# Designing a minibinder against a DUF6998 domain-containing protein

Target, a DUF6998 domain-containing protein from Bacillota (possibly a single domain of it): MEEKILGFFNAVQDLKKAGIIRSDKYLGDIGEYICEQLYKIKLSDSKREKGYDGIAEGKKYQVKFHNSQTRTNIYLGKPKEYDIVLVVLGPESLLRKGLNCVDSFIVYKFTSSEVEKFKNKSGYSCGKAQFKEDNIDKKYNIPSLQPCHLQ

Starting binder, 87 residues: GLSEEQLKDAERLIDLMLKGDFPKFRKVLRKSKLDPALVVYAMVNASIVMEKKLSEKQKEEFRELAKKAFESGDPKAIIEFFKRLVN

Predicted starting complex, target first:
Amino acid sequence: MEEKILGFFNAVQDLKKAGIIRSDKYLGDIGEYICEQLYKIKLSDSKREKGYDGIAEGKKYQVKFHNSQTRTNIYLGKPKEYDIVLVVLGPESLLRKGLNCVDSFIVYKFTSSEVEKFKNKSGYSCGKAQFKEDNIDKKYNIPSLQPCHLQ
Amino acid sequence: GLSEEQLKDAERLIDLMLKGDFPKFRKVLRKSKLDPALVVYAMVNASIVMEKKLSEKQKEEFRELAKKAFESGDPKAIIEFFKRLVN
Repeated sequence: MEEKILGFFNAVQDLKKAGIIRSDKYLGDIGEYICEQLYKIKLSDSKREKGYDGIAEGKKYQVKFHNSQTRTNIYLGKPKEYDIVLVVLGPESLLRKGLNCVDSFIVYKFTSSEVEKFKNKSGYSCGKAQFKEDNIDKKYNIPSLQPCHLQ
Repeated sequence: GLSEEQLKDAERLIDLMLKGDFPKFRKVLRKSKLDPALVVYAMVNASIVMEKKLSEKQKEEFRELAKKAFESGDPKAIIEFFKRLVN
């Protein structure tokens, strides 16, 4: 049962590449759900941009999701507007290449002061160098949804 | 193998996404006892339903296919349904 449902997630990615589905909104929603479960974040119901997605233990959290085979960087928003950014790497994220972790999703945690060090011409972003095995903060596993780079 | 409670949650989630009541959909989903894979399944379906604006005939077909996928864990039929929405 579970294995077939998770083949659905991968099939939806193919539908997106074929232009059948245009929105990536579901990826952000998945990332927020995972972080809510792992970090007990009280997610904002507001549709307005605040520069952060939720609050836990008095701290402002931003959540970012990466599951691309082609994008080599991820933008981290504006560190002035949050205390912590959580970066969720999905099973198809090329940013996981070379990692041994088998969990479906892994989460990296950066403070706003750490993000300040990632400034460039386009804003604040980081790439593969910041996503090392030793720095994984939390993991979220769906057993039949395996990382593609470990095949 | 879903429990009776899980099947009830799945049917309620399908109804809420078809009605477009996504605030309540998220609330029910967060409180549900569904396995993580089914939570992902529900979120993806809700996003597609929101994007595609199904006709009443399409909503009836979607409801039946989505329920069967929750019960069996086999989403093949609903993926084929989504492929038809492009044309």

The target site is a largely helical, hydrophobic surface including Ile5, Phe8, Phe9, Tyr26, Ile30 and Tyr33, with charged Lys4, Lys25, Asp29 and Glu36 alongside. The binder covers it mainly with helix 3, supported by helices 2 and 5.

All structures and binding changes here are computed predictions, not experimental observations. Each step makes two substitutions in the incumbent, the best design so far, so neither alone can be assigned the outcome. Substituted residues always belong to the binder, and their contact partners to the target.

## Step 1: Pro36→Ser and Ser47→Thr

In helix 3, Pro36 rests against target Tyr140 and Ser47 against Tyr26. What do these small substitutions do?

Result: Predicted binding is weaker, with no reliable pose. Losing proline's rigidity or adding a β-branched threonine may unsettle the helix. The starting design remains the incumbent.

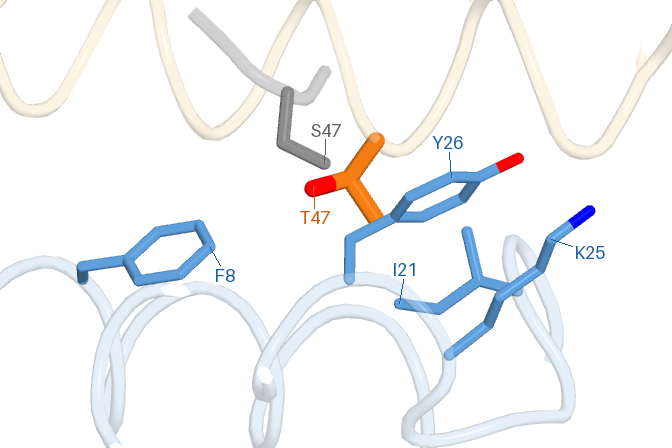
Ser47→Thr, with the old side chain gray, the new one orange, and target Phe8, Ile21, Lys25 and Tyr26 blue. Only one of the repeated predictions is pictured each time, with dashes for its possible hydrogen bonds; a bond that most other predictions lack is treated as absent in the text.

## Step 2: Tyr41→Trp and Phe70→Leu

Tyr41 in helix 3 lies against target Ile5 and Phe8, while Phe70 in helix 4 grazes Met1. How does enlarging one ring and removing the other fare?

Result: Predicted binding is about the same, and the incumbent stays. Trp41 keeps both partners and Leu70 still brushes Met1, suggesting that position 41 has room for a larger ring.

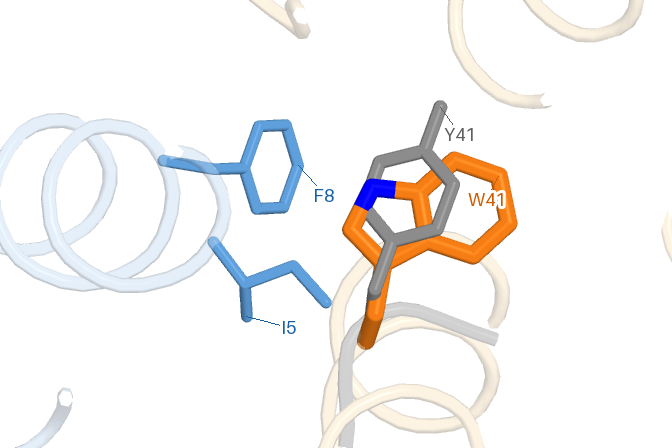
Tyr41→Trp beside target Ile5 and Phe8.

## Step 3: Leu38→Ile and Val39→Lys

These helix 3 neighbours contact target Ile5 and Tyr33, respectively. What follows from reshaping one and charging the other?

Result: The variant is a poorer predicted binder and is set aside. Its placement is uncertain; lysine may be ill suited to the nonpolar contact with Tyr33.

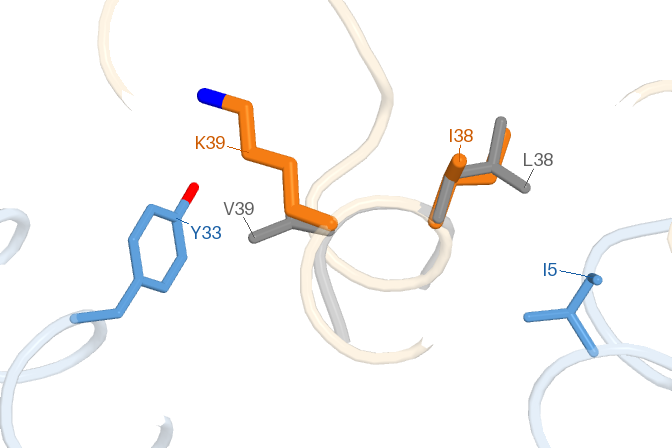
Leu38→Ile and Val39→Lys, overlaid on the earlier pose, with target Ile5 and Tyr33.

## Step 4: Ala37→Ser and Pro75→Lys

Ala37 in helix 3 nestles among target Glu2, Ile5 and Leu6. Pro75 in helix 5 meets Lys4, Ile5 and Phe8. Do polar replacements suit them?

Result: Predicted binding is much weaker, and no dependable complex emerges. Both substitutions put polar groups by hydrophobic Ile5, and Lys75 may also repel target Lys4.

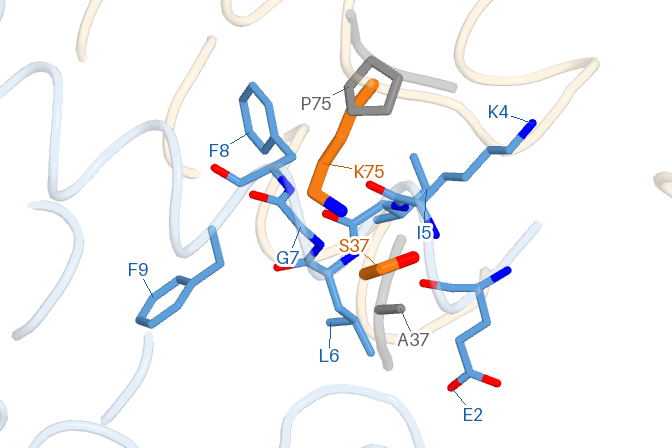
Ala37→Ser and Pro75→Lys on the earlier pose, near target Glu2, Lys4, Ile5 and Phe8.

## Step 5: Ser47→Asp and Phe82→Met

Ser47 touches target Tyr26, and Phe82 in helix 5 touches Phe8. How do an acid and a flexible chain compare?

Result: Predicted binding weakens, leaving the pose unresolved. Asp47 may be unwelcome near target Asp29, or methionine may fill the ring's space poorly.

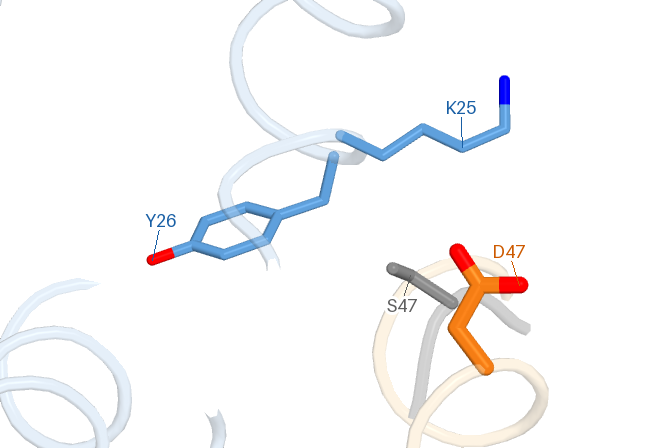
Ser47→Asp on the earlier pose, beside target Lys25 and Tyr26.

## Step 6: Arg12→Lys and Phe62→Tyr

Neither Arg12 in helix 1 nor Phe62 in helix 4 consistently touches the target. Do conservative substitutions here matter?

Result: This is a far poorer predicted binder, with no trustworthy placement. Interface contacts do not explain it, though the binder's own fold might be disturbed.

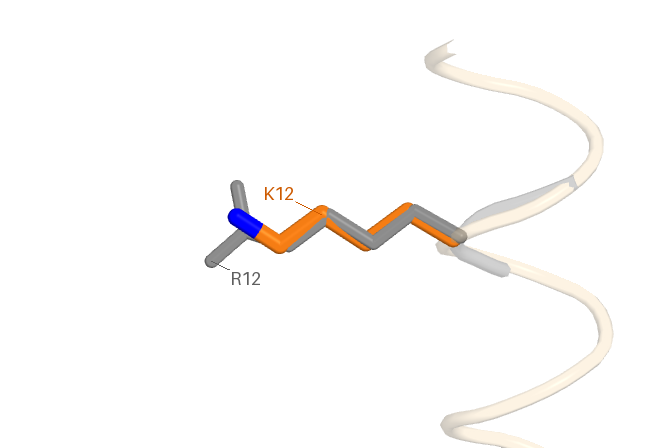
Arg12→Lys on the earlier pose, with no target residue close enough to draw.

## Step 7: Glu51→Asp and Ile79→Leu

Glu51 in helix 3 contacts target Ile21 and Arg22, hydrogen-bonding to the latter's backbone. Ile79 in helix 5 meets Phe8 and Ala11. What happens when shapes change but chemistry stays?

Result: Predicted binding is far weaker, without a credible pose. Aspartate may be too short for the hydrogen bond, and leucine may fit differently against Phe8.

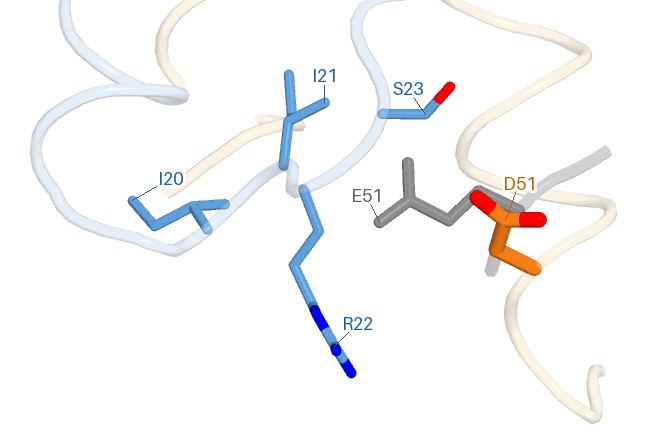
Glu51→Asp on the earlier pose, by target Ile20, Ile21, Arg22 and Ser23.

## Step 8: Leu2→His and Phe70→Tyr

Leu2, in a loop, has no lasting target contact, and Phe70 only skims Met1. What does added polarity do?

Result: The pair makes a much poorer predicted binder that cannot be placed reliably. The contacts offer no explanation.

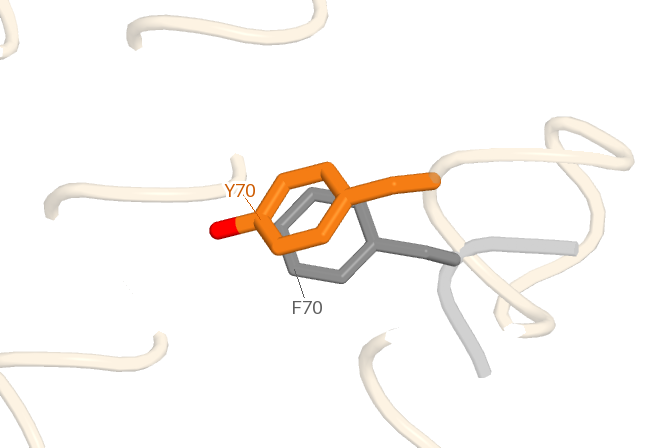
Phe70→Tyr, with no target residue within drawing range.

## Step 9: Tyr41→Phe and Met43→Ile

Tyr41 contacts target Ile5 and Phe8, while Met43, also in helix 3, spans Asp29, Ile30 and Tyr33. What comes of removing a hydroxyl and adding a branch?

Result: Predicted binding is stronger, and both substitutions enter the incumbent. Phe41 keeps the same partners, while Ile43 trades Tyr33 for Tyr26. Binder Val40 gains target Ile30, although binder Ile78 and Phe82 lose Phe8. A less polar ring and a more compact side chain may suit this hydrophobic surface.

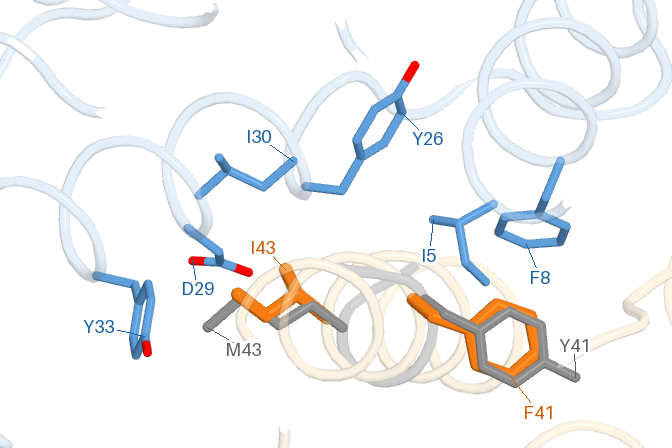
Tyr41→Phe and Met43→Ile with target Ile5, Phe8, Tyr26, Asp29, Ile30 and Tyr33.

## Step 10: Lys27→Val and Ile43→Tyr

Lys27 in helix 2 forms a salt bridge with target Asp45, and Ile43 sits against Tyr26, Asp29 and Ile30. How do valine and tyrosine fare?

Result: Predicted binding is much weaker, with no settled pose, so the incumbent stands. Valine cannot form the salt bridge, and tyrosine may crowd a space that accepts methionine or isoleucine.

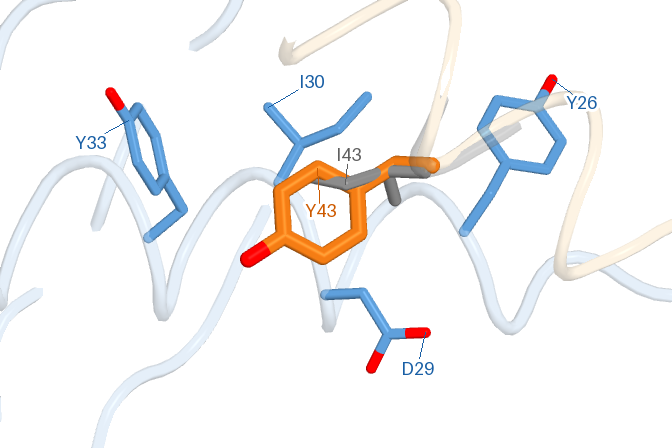
Ile43→Tyr on the earlier pose, among target Tyr26, Asp29, Ile30 and Tyr33.

## Step 11: Phe41→Val and Ile79→Phe

Both residues touch target Phe8, with Phe41 also reaching Ile5 and Ile79 reaching Ala11. What if the ring moves between these positions?

Result: Predicted binding hardly changes, and the incumbent is retained. Val41 keeps only Phe8, whereas Phe79 adds Leu15. Binder Lys52 loses its hydrogen bond to the target Ile20 backbone. Gains and losses may cancel.

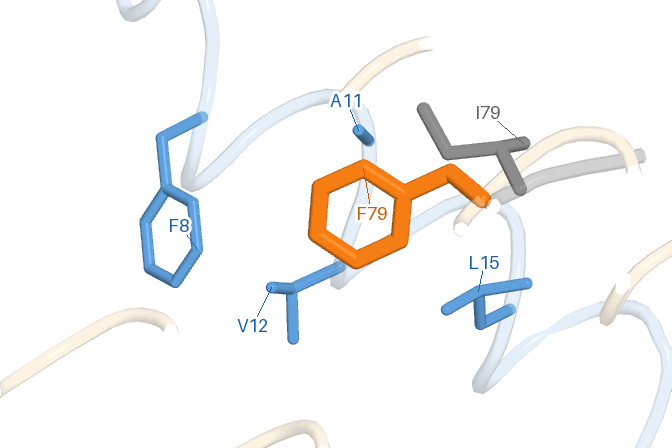
Ile79→Phe with target Phe8, Ala11, Val12 and Leu15.

## Step 12: Phe70→Tyr and Gly73→Pro

Phe70 now lacks a stable target contact, and loop residue Gly73 lightly brushes Met1, Lys4 and Ile5. What do a hydroxyl and a stiffer loop bring?

Result: The variant is a far poorer predicted binder, its pose undetermined. Proline may forbid a backbone shape that glycine allows, though Tyr70, shared with step 8, is also suspect.

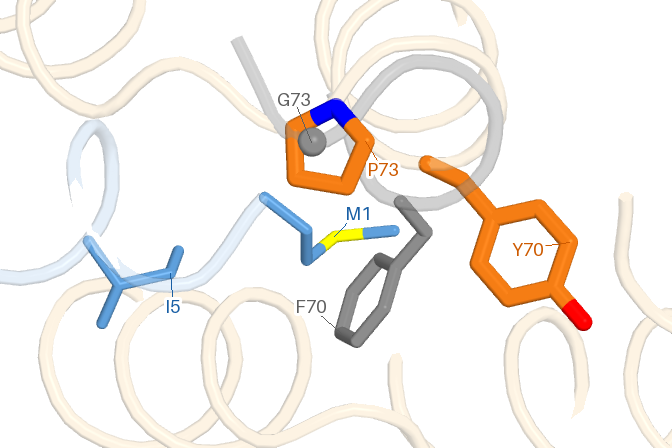
Phe70→Tyr and Gly73→Pro on the earlier pose, with target Met1 and Ile5.

## Step 13: Asn45→Thr and Ile79→Lys

Asn45 in helix 3 just reaches target Phe8, while Ile79 lies against Phe8 and Ala11. Do threonine and lysine suit this patch?

Result: Predicted binding is far weaker, and no convincing complex forms. Burying lysine's charge against nonpolar residues is a plausible cause.

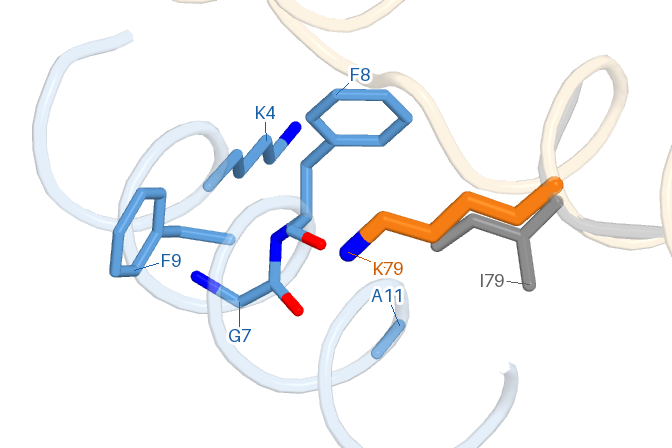
Ile79→Lys on the earlier pose, near target Lys4, Phe8 and Ala11.

## Step 14: Val40→Met and Ser47→Tyr

In helix 3, Val40 touches target Ile30 and Ser47 touches Tyr26. What happens when both grow?

Result: This is a much better predicted binder and becomes the incumbent. Met40 keeps Ile30 and reaches Phe9, Tyr140 and Ile142. Tyr47 lies along Lys25, Tyr26 and Asp29, hydrogen-bonding to Asp29, which also gains a salt bridge from binder Arg26. Methionine probably fills hydrophobic space beyond valine's reach, while tyrosine offers both a broad ring and a hydrogen-bond donor.

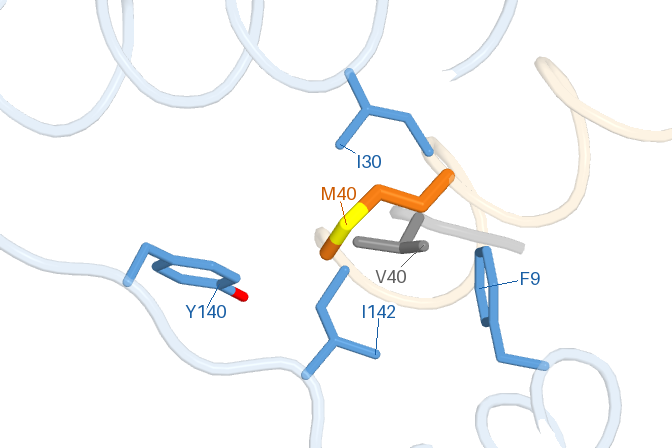
Val40→Met among target Phe9, Ile30, Tyr140 and Ile142.

## Step 15: Asp35→Glu and Phe41→Leu

Loop residue Asp35 sits near the similarly charged target Glu2, and Phe41 contacts Ile5 and Phe8. How do a longer acid and a leucine compare?

Result: Predicted binding is much weaker, and neither substitution is kept. Glu35 has no persistent partner, Leu41 retains only Phe8, and binder residues 36 to 38 lose contacts with target Tyr33, Leu6 and Ile5. The start of helix 3 may loosen. Ring loss is an incomplete explanation, since Val41 is tolerated alongside Phe79.

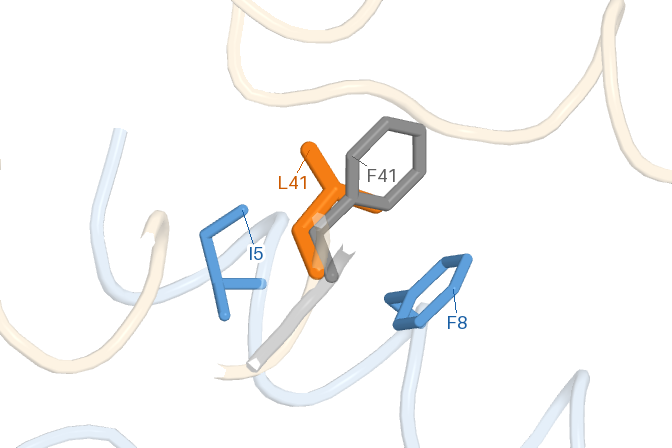
Phe41→Leu beside target Ile5 and Phe8.

## Step 16: Phe22→Tyr and Arg26→Lys

From helix 2, Phe22 leans on target Asp29 and Arg26 forms a salt bridge with it. What does changing both partners do?

Result: Predicted binding stays level, so the incumbent holds. Tyr22 adds a hydrogen bond to Asp29, and Lys26 pairs with both Asp29 and Glu32. These polar bonds may only repay the cost of displacing water.

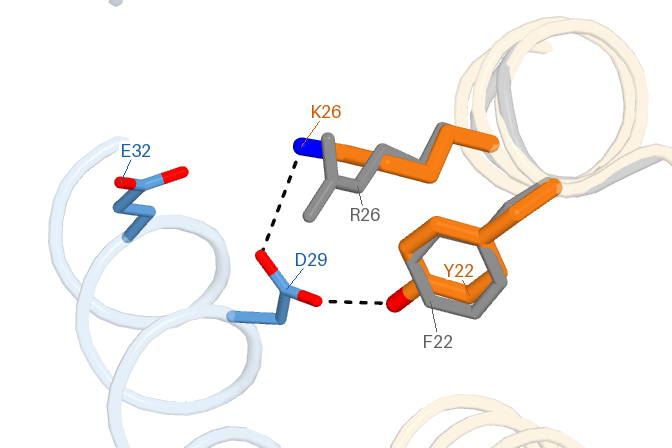
Phe22→Tyr and Arg26→Lys with target Asp29 and Glu32.

## Step 17: Phe22→Tyr and Met40→Ile

Phe22 touches target Asp29, while Met40 contacts Phe9, Ile30, Tyr140 and Ile142. How does tyrosine fare when paired with this isoleucine?

Result: Predicted binding is far weaker. Tyr22 again hydrogen-bonds to Asp29, but Ile40 misses Tyr140 and Ile142, and binder Gly73 loses its backbone hydrogen bond to target Ile5. Since Tyr22 is tolerated in step 16, isoleucine's shorter reach is the likelier cause.

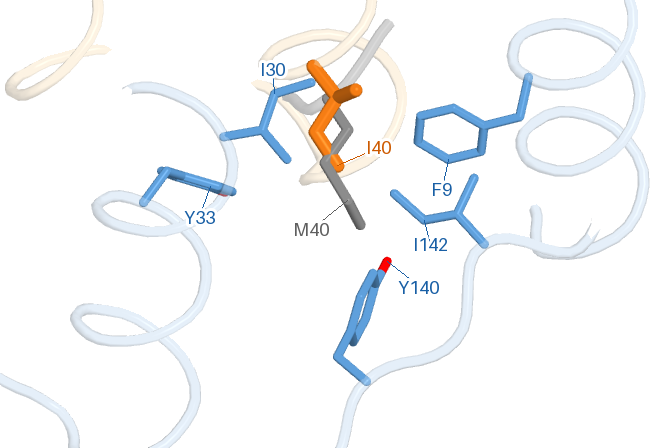
Met40→Ile with target Phe9, Ile30, Tyr33, Tyr140 and Ile142.

## Step 18: Tyr47→Glu and Ser72→Asp

Tyr47 contacts target Lys25 and Tyr26 and hydrogen-bonds to Asp29. Ser72 in helix 4 grazes Met1. What do two acids do here?

Result: They give a much poorer predicted binder with no clear pose. Glutamate removes the ring and probably repels Asp29.

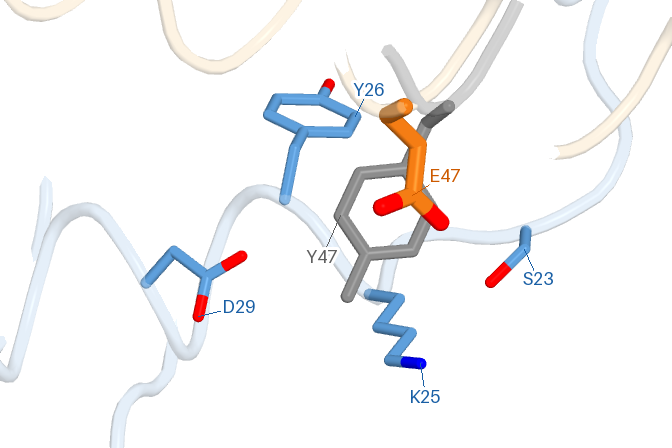
Tyr47→Glu near target Ser23, Lys25, Tyr26 and Asp29.

## Step 19: Glu71→Tyr and Ile79→Tyr

Glu71 in helix 4 skims target Met1, and Ile79 meets Phe8 and Ala11. How do two tyrosines fare?

Result: Predicted binding is much weaker and the placement doubtful, so the incumbent stays. Phe79 is tolerated alongside Val41, so the trouble may be tyrosine's hydroxyl, crowding with binder Phe41, or the substitution at 71.

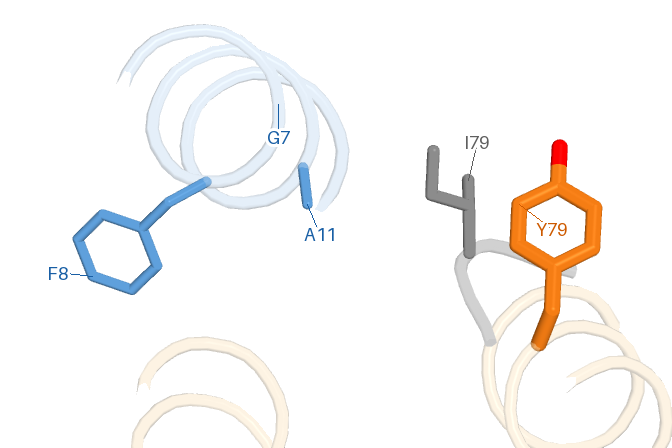
Ile79→Tyr beside target Gly7, Phe8 and Ala11.

## The final design

The best design comes from step 14 and carries Val40→Met, Tyr41→Phe, Met43→Ile and Ser47→Tyr. Its predicted binding is much stronger than the starting design's, and its interface is modelled with confidence.

Final sequence: GLSEEQLKDAERLIDLMLKGDFPKFRKVLRKSKLDPALVMFAIVNAYIVMEKKLSEKQKEEFRELAKKAFESGDPKAIIEFFKRLVN

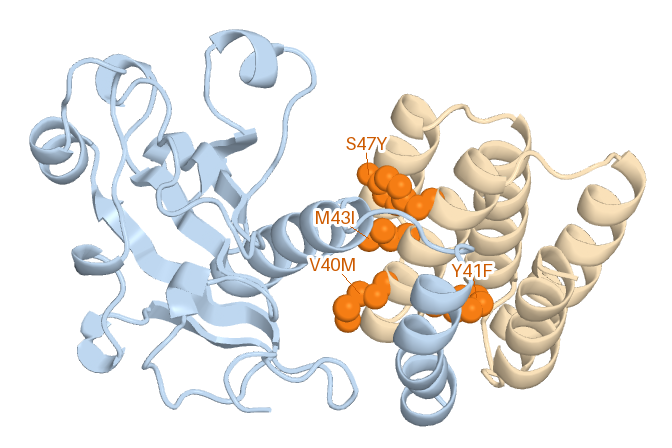
The final complex, with the target pale blue, the binder pale orange and side chains that differ from the start as orange spheres.

## What this target wants

The predictions favor an interface carried by binder helix 3. They point to a long, flexible hydrophobic side chain at 40, reaching target Tyr140 and Ile142, a compact one at 43 against Tyr26 and Ile30, and tyrosine at 47, bonding to Asp29. An aromatic ring at 41 covers both Ile5 and Phe8. Because the substitutions come in pairs, these individual preferences are inferences.

Around that core, the predictions favor keeping binder Ala37, Gly73 and Pro75 against the target's N-terminal helix, a nonpolar residue at 79 against Phe8, and a positive charge at 26 facing Asp29. They disfavor acids at 47, lysine at 39, 75 or 79, tyrosine at 43, 70 or 79, and shortening Met40. Extra polar bonds need not strengthen predicted binding, and even conservative substitutions away from the interface can greatly weaken it.